The target is an SCP2 domain-containing protein from an Acidimicrobiales bacterium, and the sequence used here may be just one domain of it. Its binding site combines a methionine-rich, hydrophobic helical surface with a strand and loop that expose backbone groups and an aspartate.

Target sequence: MSPYPFLSPEWIEAAQAIREEYRDQVPPPTIVVRANVVLRDVPFGDGELYGFVDTSDGAMILEPGALDDPEVTITTDYATAHALFVSQDASKLMESFMLGKILITGDVAKVLALSPKVEPDQASLAQEIGERLEAITAG

Starting design, a 67-residue minibinder: GEEERKLFRRLAEIRFGPPDQIKNEESYEILMDFFENMAEKSSGEKRLIYEDVKEVVEEIYERRQGN

Co-folded model of the target and the binder:
Amino acid sequence: MSPYPFLSPEWIEAAQAIREEYRDQVPPPTIVVRANVVLRDVPFGDGELYGFVDTSDGAMILEPGALDDPEVTITTDYATAHALFVSQDASKLMESFMLGKILITGDVAKVLALSPKVEPDQASLAQEIGERLEAITAG
Amino acid sequence: GEEERKLFRRLAEIRFGPPDQIKNEESYEILMDFFENMAEKSSGEKRLIYEDVKEVVEEIYERRQGN
Repeated sequence: MSPYPFLSPEWIEAAQAIREEYRDQVPPPTIVVRANVVLRDVPFGDGELYGFVDTSDGAMILEPGALDDPEVTITTDYATAHALFVSQDASKLMESFMLGKILITGDVAKVLALSPKVEPDQASLAQEIGERLEAITAG
Repeated sequence: GEEERKLFRRLAEIRFGPPDQIKNEESYEILMDFFENMAEKSSGEKRLIYEDVKEVVEEIYERRQGN
């Protein structure tokens, strides 16, 4: 067990390896979304992180960088993103948005649709993946 | 309490009121389904807050459709 800061390069590599282990077990995304994500006040690197989510080809692509033509851009800070990761709770995402901790430019509905909708028959798999991700995360 | 419900109704107007926040009917249906599901999974005041927010979003969208 070698915990890394949330979203550090080492964390991202480990998280991607976990995602690959479960690729064939996780149902494909049900919503097509193309979103850019900007994180500020990051406690490492140059203080900002850029990534994107793209589900247009039937799988969830989540990589560093930015899309040229996103449907939505999500801007927040590292602390808010970390708290959402720890909570694993869609209601916290909505609350953070409502309170202004997350700025969303574009189609807000697409951002809410990215929250995992865990059906009862997928709950143990989602919990297992969440526990694996928590295990690699410092703090 | 009823002050939190009033607060979240006001916040819903602020966050969903701008035209870009609900782009089309697909986006509206996603939001309505999201709030309905969250209300179903919640109890007490939290459930009421989700029902309140859903109502505000519905009113916002219907106003734009000319209703």

All structures and outcomes described here were predicted by computation, and none was measured experimentally.

At the start, the binder's first helix lay against target Phe97 and Met98, and the following loop ran past target Gly106, Asp107 and Val108. The second helix covered target Ala90, Ser91, Met94, Ala109 and Leu112, while the third reached Ser91, Met94 and Met98. Each step mutated the incumbent, meaning the best design so far, and was compared with it. Mutated positions always belong to the binder.

The first step made Phe16→Glu/Asp20→Glu/Asp33→Thr. Phe16, in the first helix, had rested on target Phe97, while Asp20 had grazed target Gly106 and Asp107, and Asp33 had grazed target Lys117. The combination was predicted to be very harmful and was dropped. No reliable complex emerged. A carboxylate facing a hydrophobic patch is a plausible cause, although the mutations were not separated.

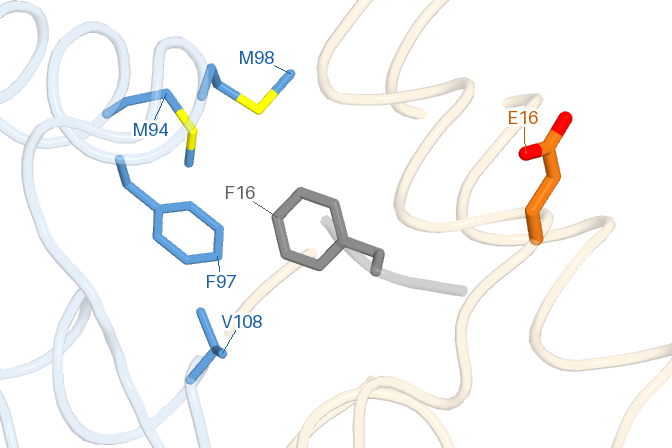
Phe16→Glu laid onto the incumbent's pose near target Met94, Phe97, Met98 and Val108, with the old side chain gray, the new one orange and target residues blue. These views use one predicted model apiece and draw its polar contacts as dashes; the discussion ignores those that don't recur across predictions.

Tyr50→Phe removed the hydroxyl from a third-helix ring that touched target Met94. This was predicted to be harmless, but without a gain the starting design stayed. The new ring met target Ser91 instead, and binder Phe16 picked up target Val108. The hydroxyl seemed dispensable.

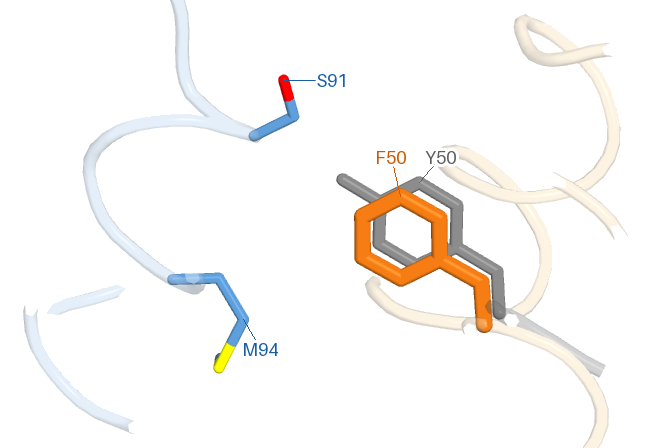
Tyr50→Phe beside target Ser91 and Met94.

Tyr50→Ser took away the whole ring that lay on target Met94. It too was predicted to be harmless and was not kept. The serine had no lasting target contact, and binder Met38 lost target Ala90. Apparently the interface did not depend on an aromatic group here.

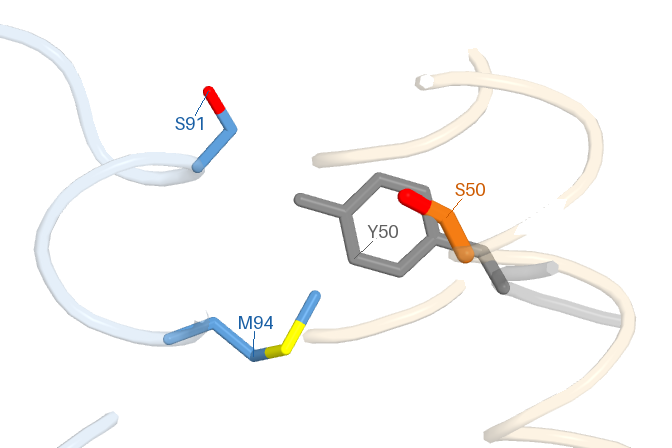
Position 50 with Tyr50→Ser, near target Ser91 and Met94.

Next came Lys23→Pro, in the loop, where the lysine had leaned on target Gly106 and Asp107. Predicted to be helpful, it became the incumbent. Proline kept the Asp107 contact, and binder Gln21 gained hydrogen bonds to the backbone of target Gly106 and Val108, the latter through its own backbone. Binder Phe16 also reached Val108, though Met38 lost target Ala90. Proline restricts backbone rotation, so it may have steadied the loop in a shape suited to pairing with the target.

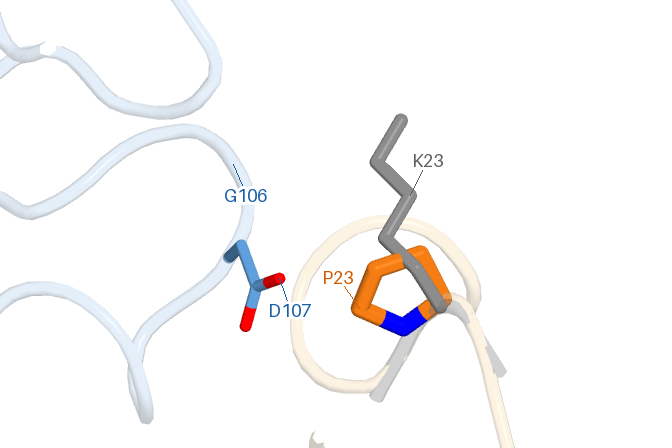
Lys23→Pro next to target Gly106 and Asp107.

Leu11→Trp/Phe16→Val/Ser27→Lys altered three contacting residues. Leu11 had touched target Met98, Phe16 now sat among target Met94, Phe97, Met98 and Val108, and Ser27 in the second helix hydrogen-bonded to target Asp107. The prediction was that this set would be very harmful, and it was discarded. The binder had no dependable placement. Crowding at 11, a cavity at 16 or a lost hydrogen bond at 27 could each have contributed.

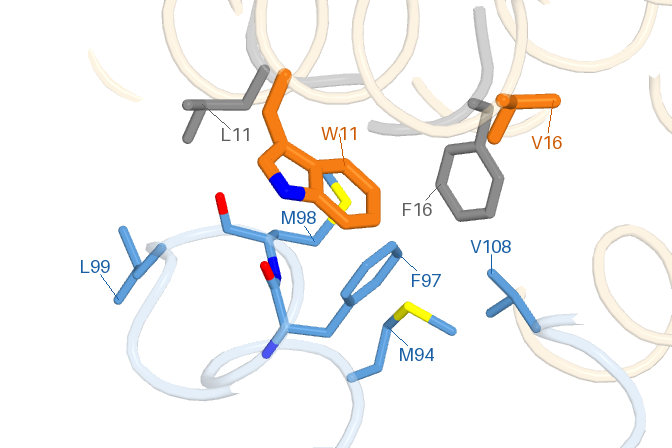
Phe16→Val/Leu11→Trp laid onto the incumbent's pose, with target Met94, Phe97, Met98, Leu99 and Val108.

Tyr50→Lys replaced a ring that by now only brushed target Ser91. It was predicted to be very harmful, so tyrosine stayed. No convincing complex was modelled, which the loss of so faint a contact does not explain. Since phenylalanine and serine had been tolerated in the starting design, the trouble may have been a positive charge close to hydrophobic packing.

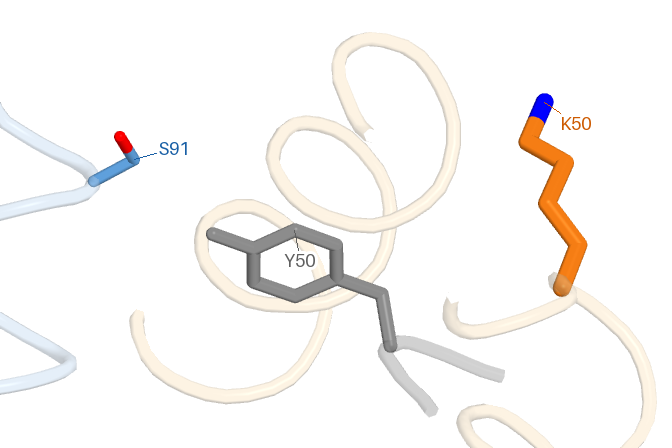
Tyr50→Lys laid onto the incumbent's pose near target Ser91.

Ser27→Val changed only the serine that hydrogen-bonded to target Asp107. On its own, this mutation was predicted to be very harmful and was rejected. Again the binding pose was uncertain. Valine cannot donate a side-chain hydrogen bond, and its branched shape may crowd the aspartate. A small hydroxyl-bearing residue would fit both this result and the earlier one involving lysine.

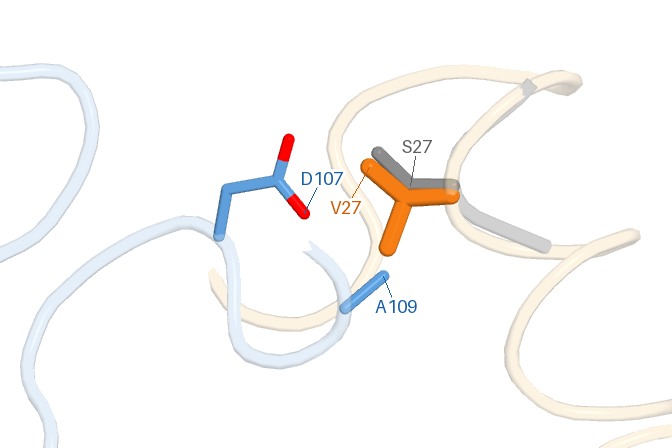
Ser27→Val laid onto the incumbent's pose beside target Asp107 and Ala109.

Phe8→Trp enlarged a first-helix ring lying on target Met98 and Leu99. The larger ring was predicted to be harmless, and the incumbent stood. Tryptophan kept both contacts and added target Glu95. There seemed to be room here, but covering more surface brought no clear benefit.

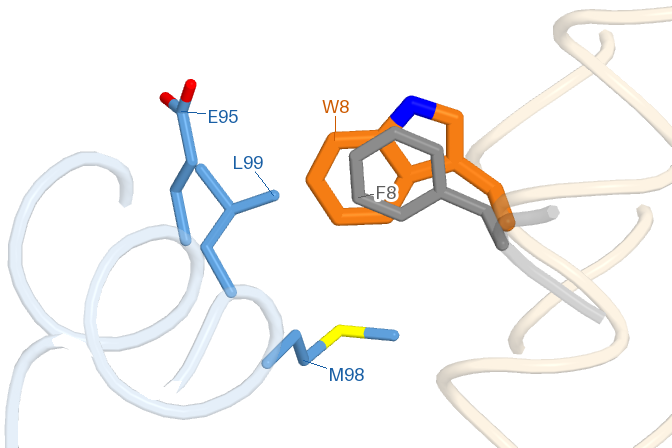
Phe8→Trp against target Glu95, Met98 and Leu99.

The next step was Phe8→Leu/Gln21→His/Pro23→Arg. Phe8 had covered target Met98 and Leu99, Gln21 had hydrogen-bonded to the backbone of target Ile104, Gly106 and Val108, and Pro23 had touched target Asp107. Together the mutations were predicted to be harmful and were set aside. Histidine preserved the glutamine's contacts, and arginine kept Asp107 while adding a hydrogen bond to the backbone of target Glu71. Leucine, however, scarcely reached Met98, and binder Leu11 and Val53 both lost it. Thinner packing there, a looser loop, or both may have been responsible.

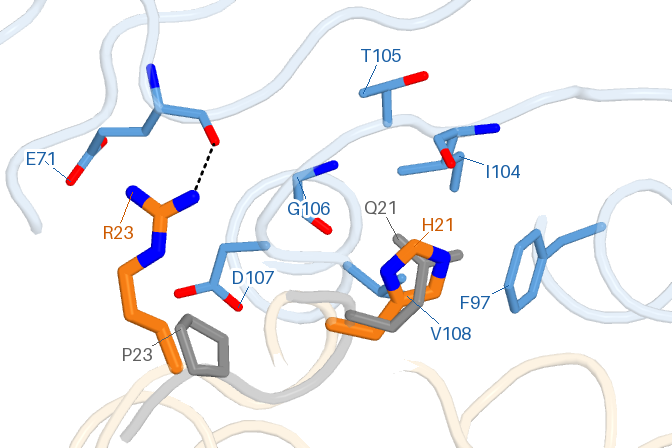
Gln21→His/Pro23→Arg with target Glu71, Phe97 and Ile104 through Val108.

Arg15→Asp/Phe34→Ile/Met38→Phe spanned two helices. Arg15 had lain along target Phe97 and Met98 and hydrogen-bonded to their backbone. Phe34 had contacted target Ala90, Met94 and Leu112, and Met38 had touched target Ser91. This variant was predicted to be harmful and went no further. Aspartate retained only packing with Phe97, and isoleucine only Leu112, while the new Phe38 spread over Ala90, Ser91 and Met94. That added coverage apparently could not offset the losses, though no single mutation can be blamed.

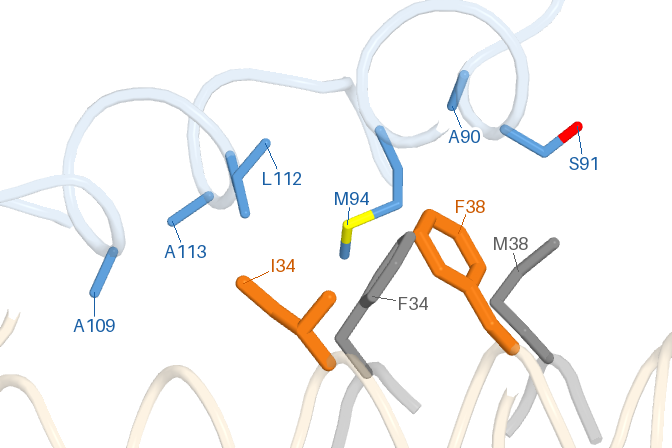
Phe34→Ile/Met38→Phe facing target Ala90, Ser91, Met94 and Leu112.

Gln21→Lys changed the loop residue that rested on target Val108 and bonded to the backbone of Ile104, Gly106 and Val108. It was predicted to be helpful and joined Pro23 in the incumbent. Lysine kept the Ile104 and Val108 interactions and added packing on target Phe97, while the Gly106 hydrogen bond passed to binder Asp20. Lysine probably suited this spot because its carbon chain can lie on hydrophobic residues while its amine reaches a backbone carbonyl.

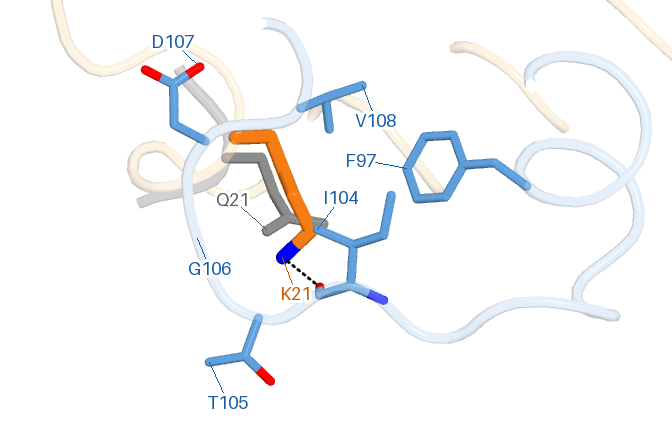
Gln21→Lys among target Phe97, Ile104, Gly106 and Val108.

Arg15→Phe put a ring in place of the arginine that packed on target Phe97 and Met98 and bonded to their backbone. The swap was predicted to be very harmful, and arginine remained. No trustworthy pose was found. Carbonyls near the end of a helix often need hydrogen-bond donors, which neither phenylalanine nor the earlier aspartate could supply. Hydrophobicity alone seemed insufficient here.

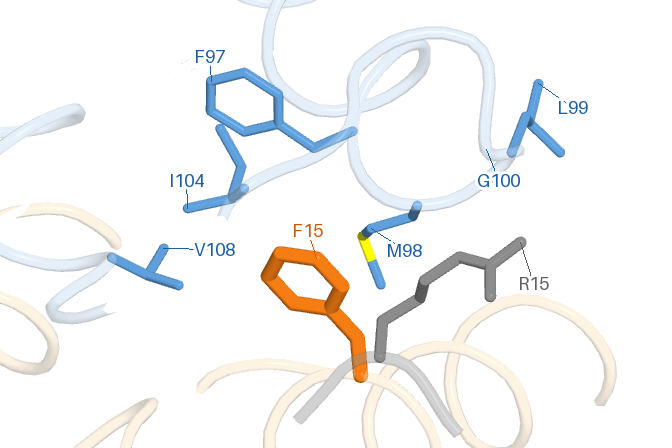
Arg15→Phe near target Phe97, Met98, Leu99 and Gly100.

In Phe8→Trp/Asn37→Asp/Glu45→Val, only Phe8 had steady target contacts beforehand, with Met98 and Leu99. Asn37 lay in the second helix and Glu45 in the third. The set was predicted to be helpful, and all three were carried forward. Tryptophan again added target Glu95, Asp37 formed a salt bridge with target Lys117, Val45 stayed clear of the target, and binder Leu11 lost Met98. Because Trp8 alone had been neutral in an earlier design, the salt bridge is an attractive explanation, but it was never isolated.

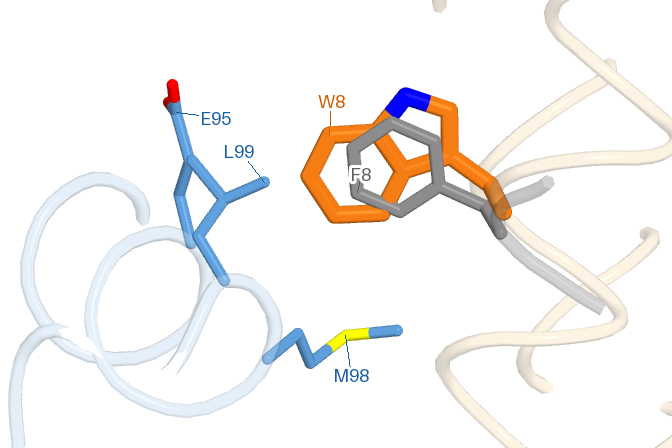
Phe8→Trp beside target Glu95, Met98 and Leu99.

Leu7→Phe enlarged a first-helix residue that had no regular contact with the target. Predicted to be harmless, it left the incumbent in place. The ring reached target Leu99, and binder Leu11 regained Met98. Extra packing at this edge apparently counted for little.

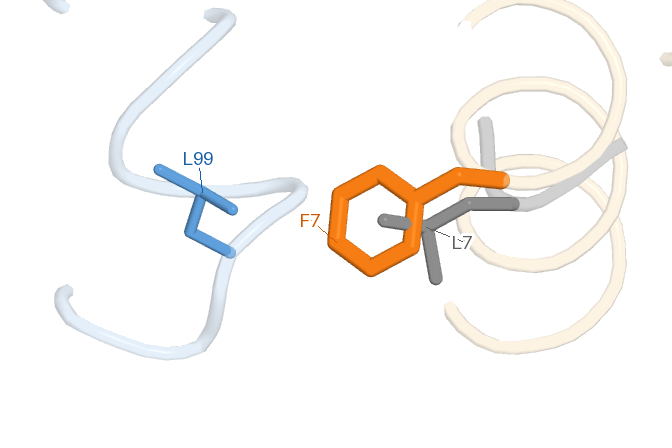
Leu7→Phe next to target Leu99.

Lys6→Arg exchanged positive side chains at a neighbouring position that did not engage the target. The exchange was predicted to be harmless and was not adopted. Arginine made no steady contact either, as expected for a conservative change away from the interface.

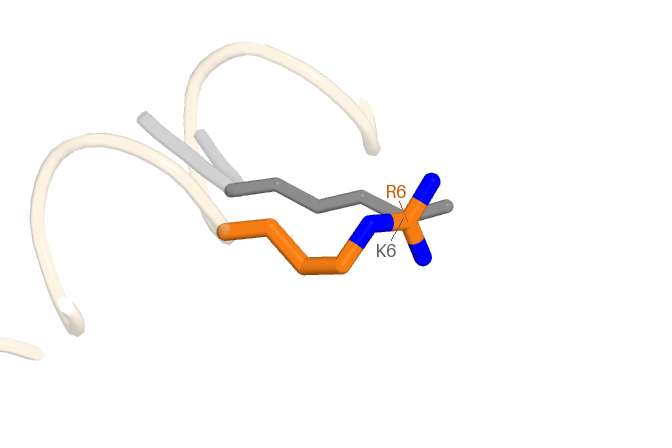
Lys6→Arg, with no target residue close enough to be drawn.

Glu26→Asp shortened a second-helix side chain that just grazed target Ile31. This was predicted to be harmless as well, and glutamate stayed. The aspartate had no persistent contact, suggesting that the faint touch had contributed little.

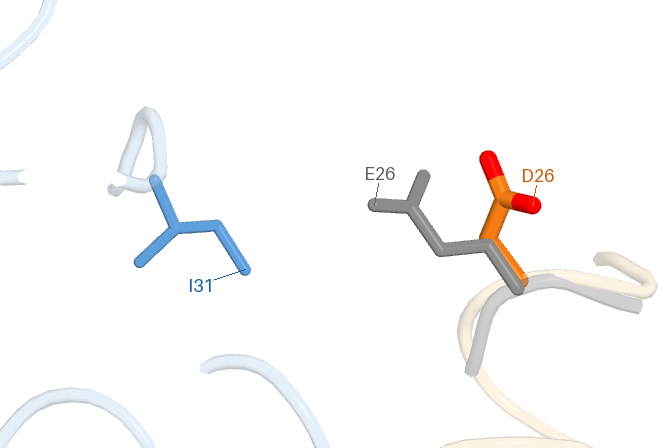
Glu26→Asp near target Ile31.

Lys21→Met replaced the lysine that lay on target Phe97 and Val108 and hydrogen-bonded to the backbone of Ile104. Methionine was predicted to be harmful and was not retained. It packed on Phe97 and Ile104 and kept the backbone pairing with Val108, but the Ile104 hydrogen bond disappeared. Binder Asp20 also lost its hold on target Gly106 and Asp107. Glutamine, histidine and lysine had all bonded to Ile104, so a donor at the tip probably helped to seat the loop.

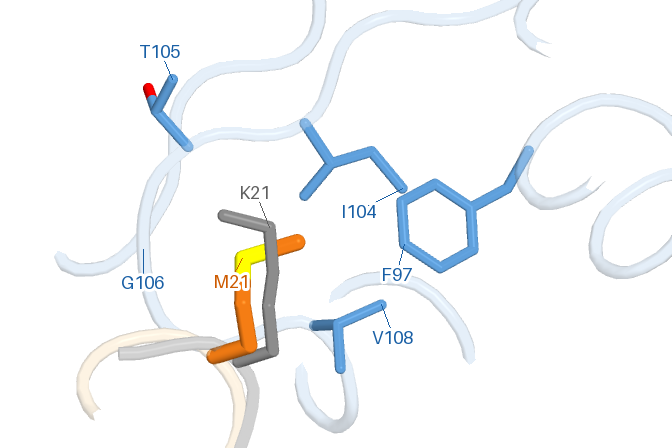
Lys21→Met with target Phe97, Ile104, Gly106 and Val108.

Glu26→Arg reversed the charge of the side chain skimming target Ile31. The reversal was predicted to be harmless, and the incumbent was unchanged. Arginine found no stable partner on the target. With either charge tolerated, this position appeared to lie outside the working interface.

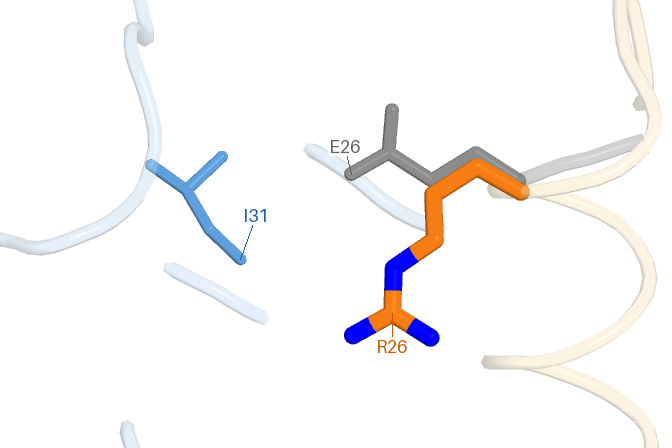
Glu26→Arg near target Ile31.

The best design overall carried Phe8→Trp/Gln21→Lys/Lys23→Pro/Asn37→Asp/Glu45→Val. It was predicted to be far better than the start, and its interface was modelled with confidence.

Final sequence: GEEERKLWRRLAEIRFGPPDKIPNEESYEILMDFFEDMAEKSSGVKRLIYEDVKEVVEEIYERRQGN

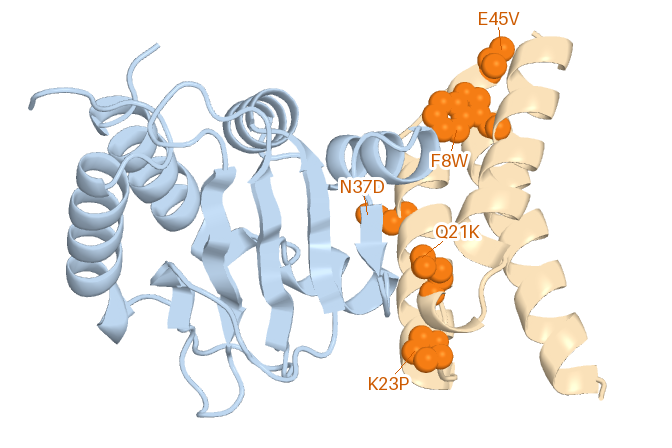
The whole final complex, with the target pale blue, the binder pale orange and the side chains that differ from the start as orange spheres.

For this target, the predictions favor hydrophobic cover over Met94, Phe97 and Met98, bordered by well-placed hydrogen bonds. Aromatic residues at binder positions 8, 16 and 34 supplied much of that cover, supported by Phe35 and Val53, while Ile30 and Leu31 covered target Ala109. Variants that replaced those three rings with non-aromatic side chains fared worse, though always alongside other mutations.

The clearest preferences were polar. The predictions favor arginine at binder position 15 for the backbone of target Phe97, serine at 27 for target Asp107, and lysine at 21 to combine packing with a bond to target Ile104. They also favor proline at 23, beside the stretch of loop that pairs with the target's backbone, and more tentatively aspartate at 37 opposite target Lys117. They argue against hydrophobic replacements for the donors at 15, 21 and 27, and against lysine at 50. The mutations tried at peripheral positions 6, 7 and 26 offered no predicted gain.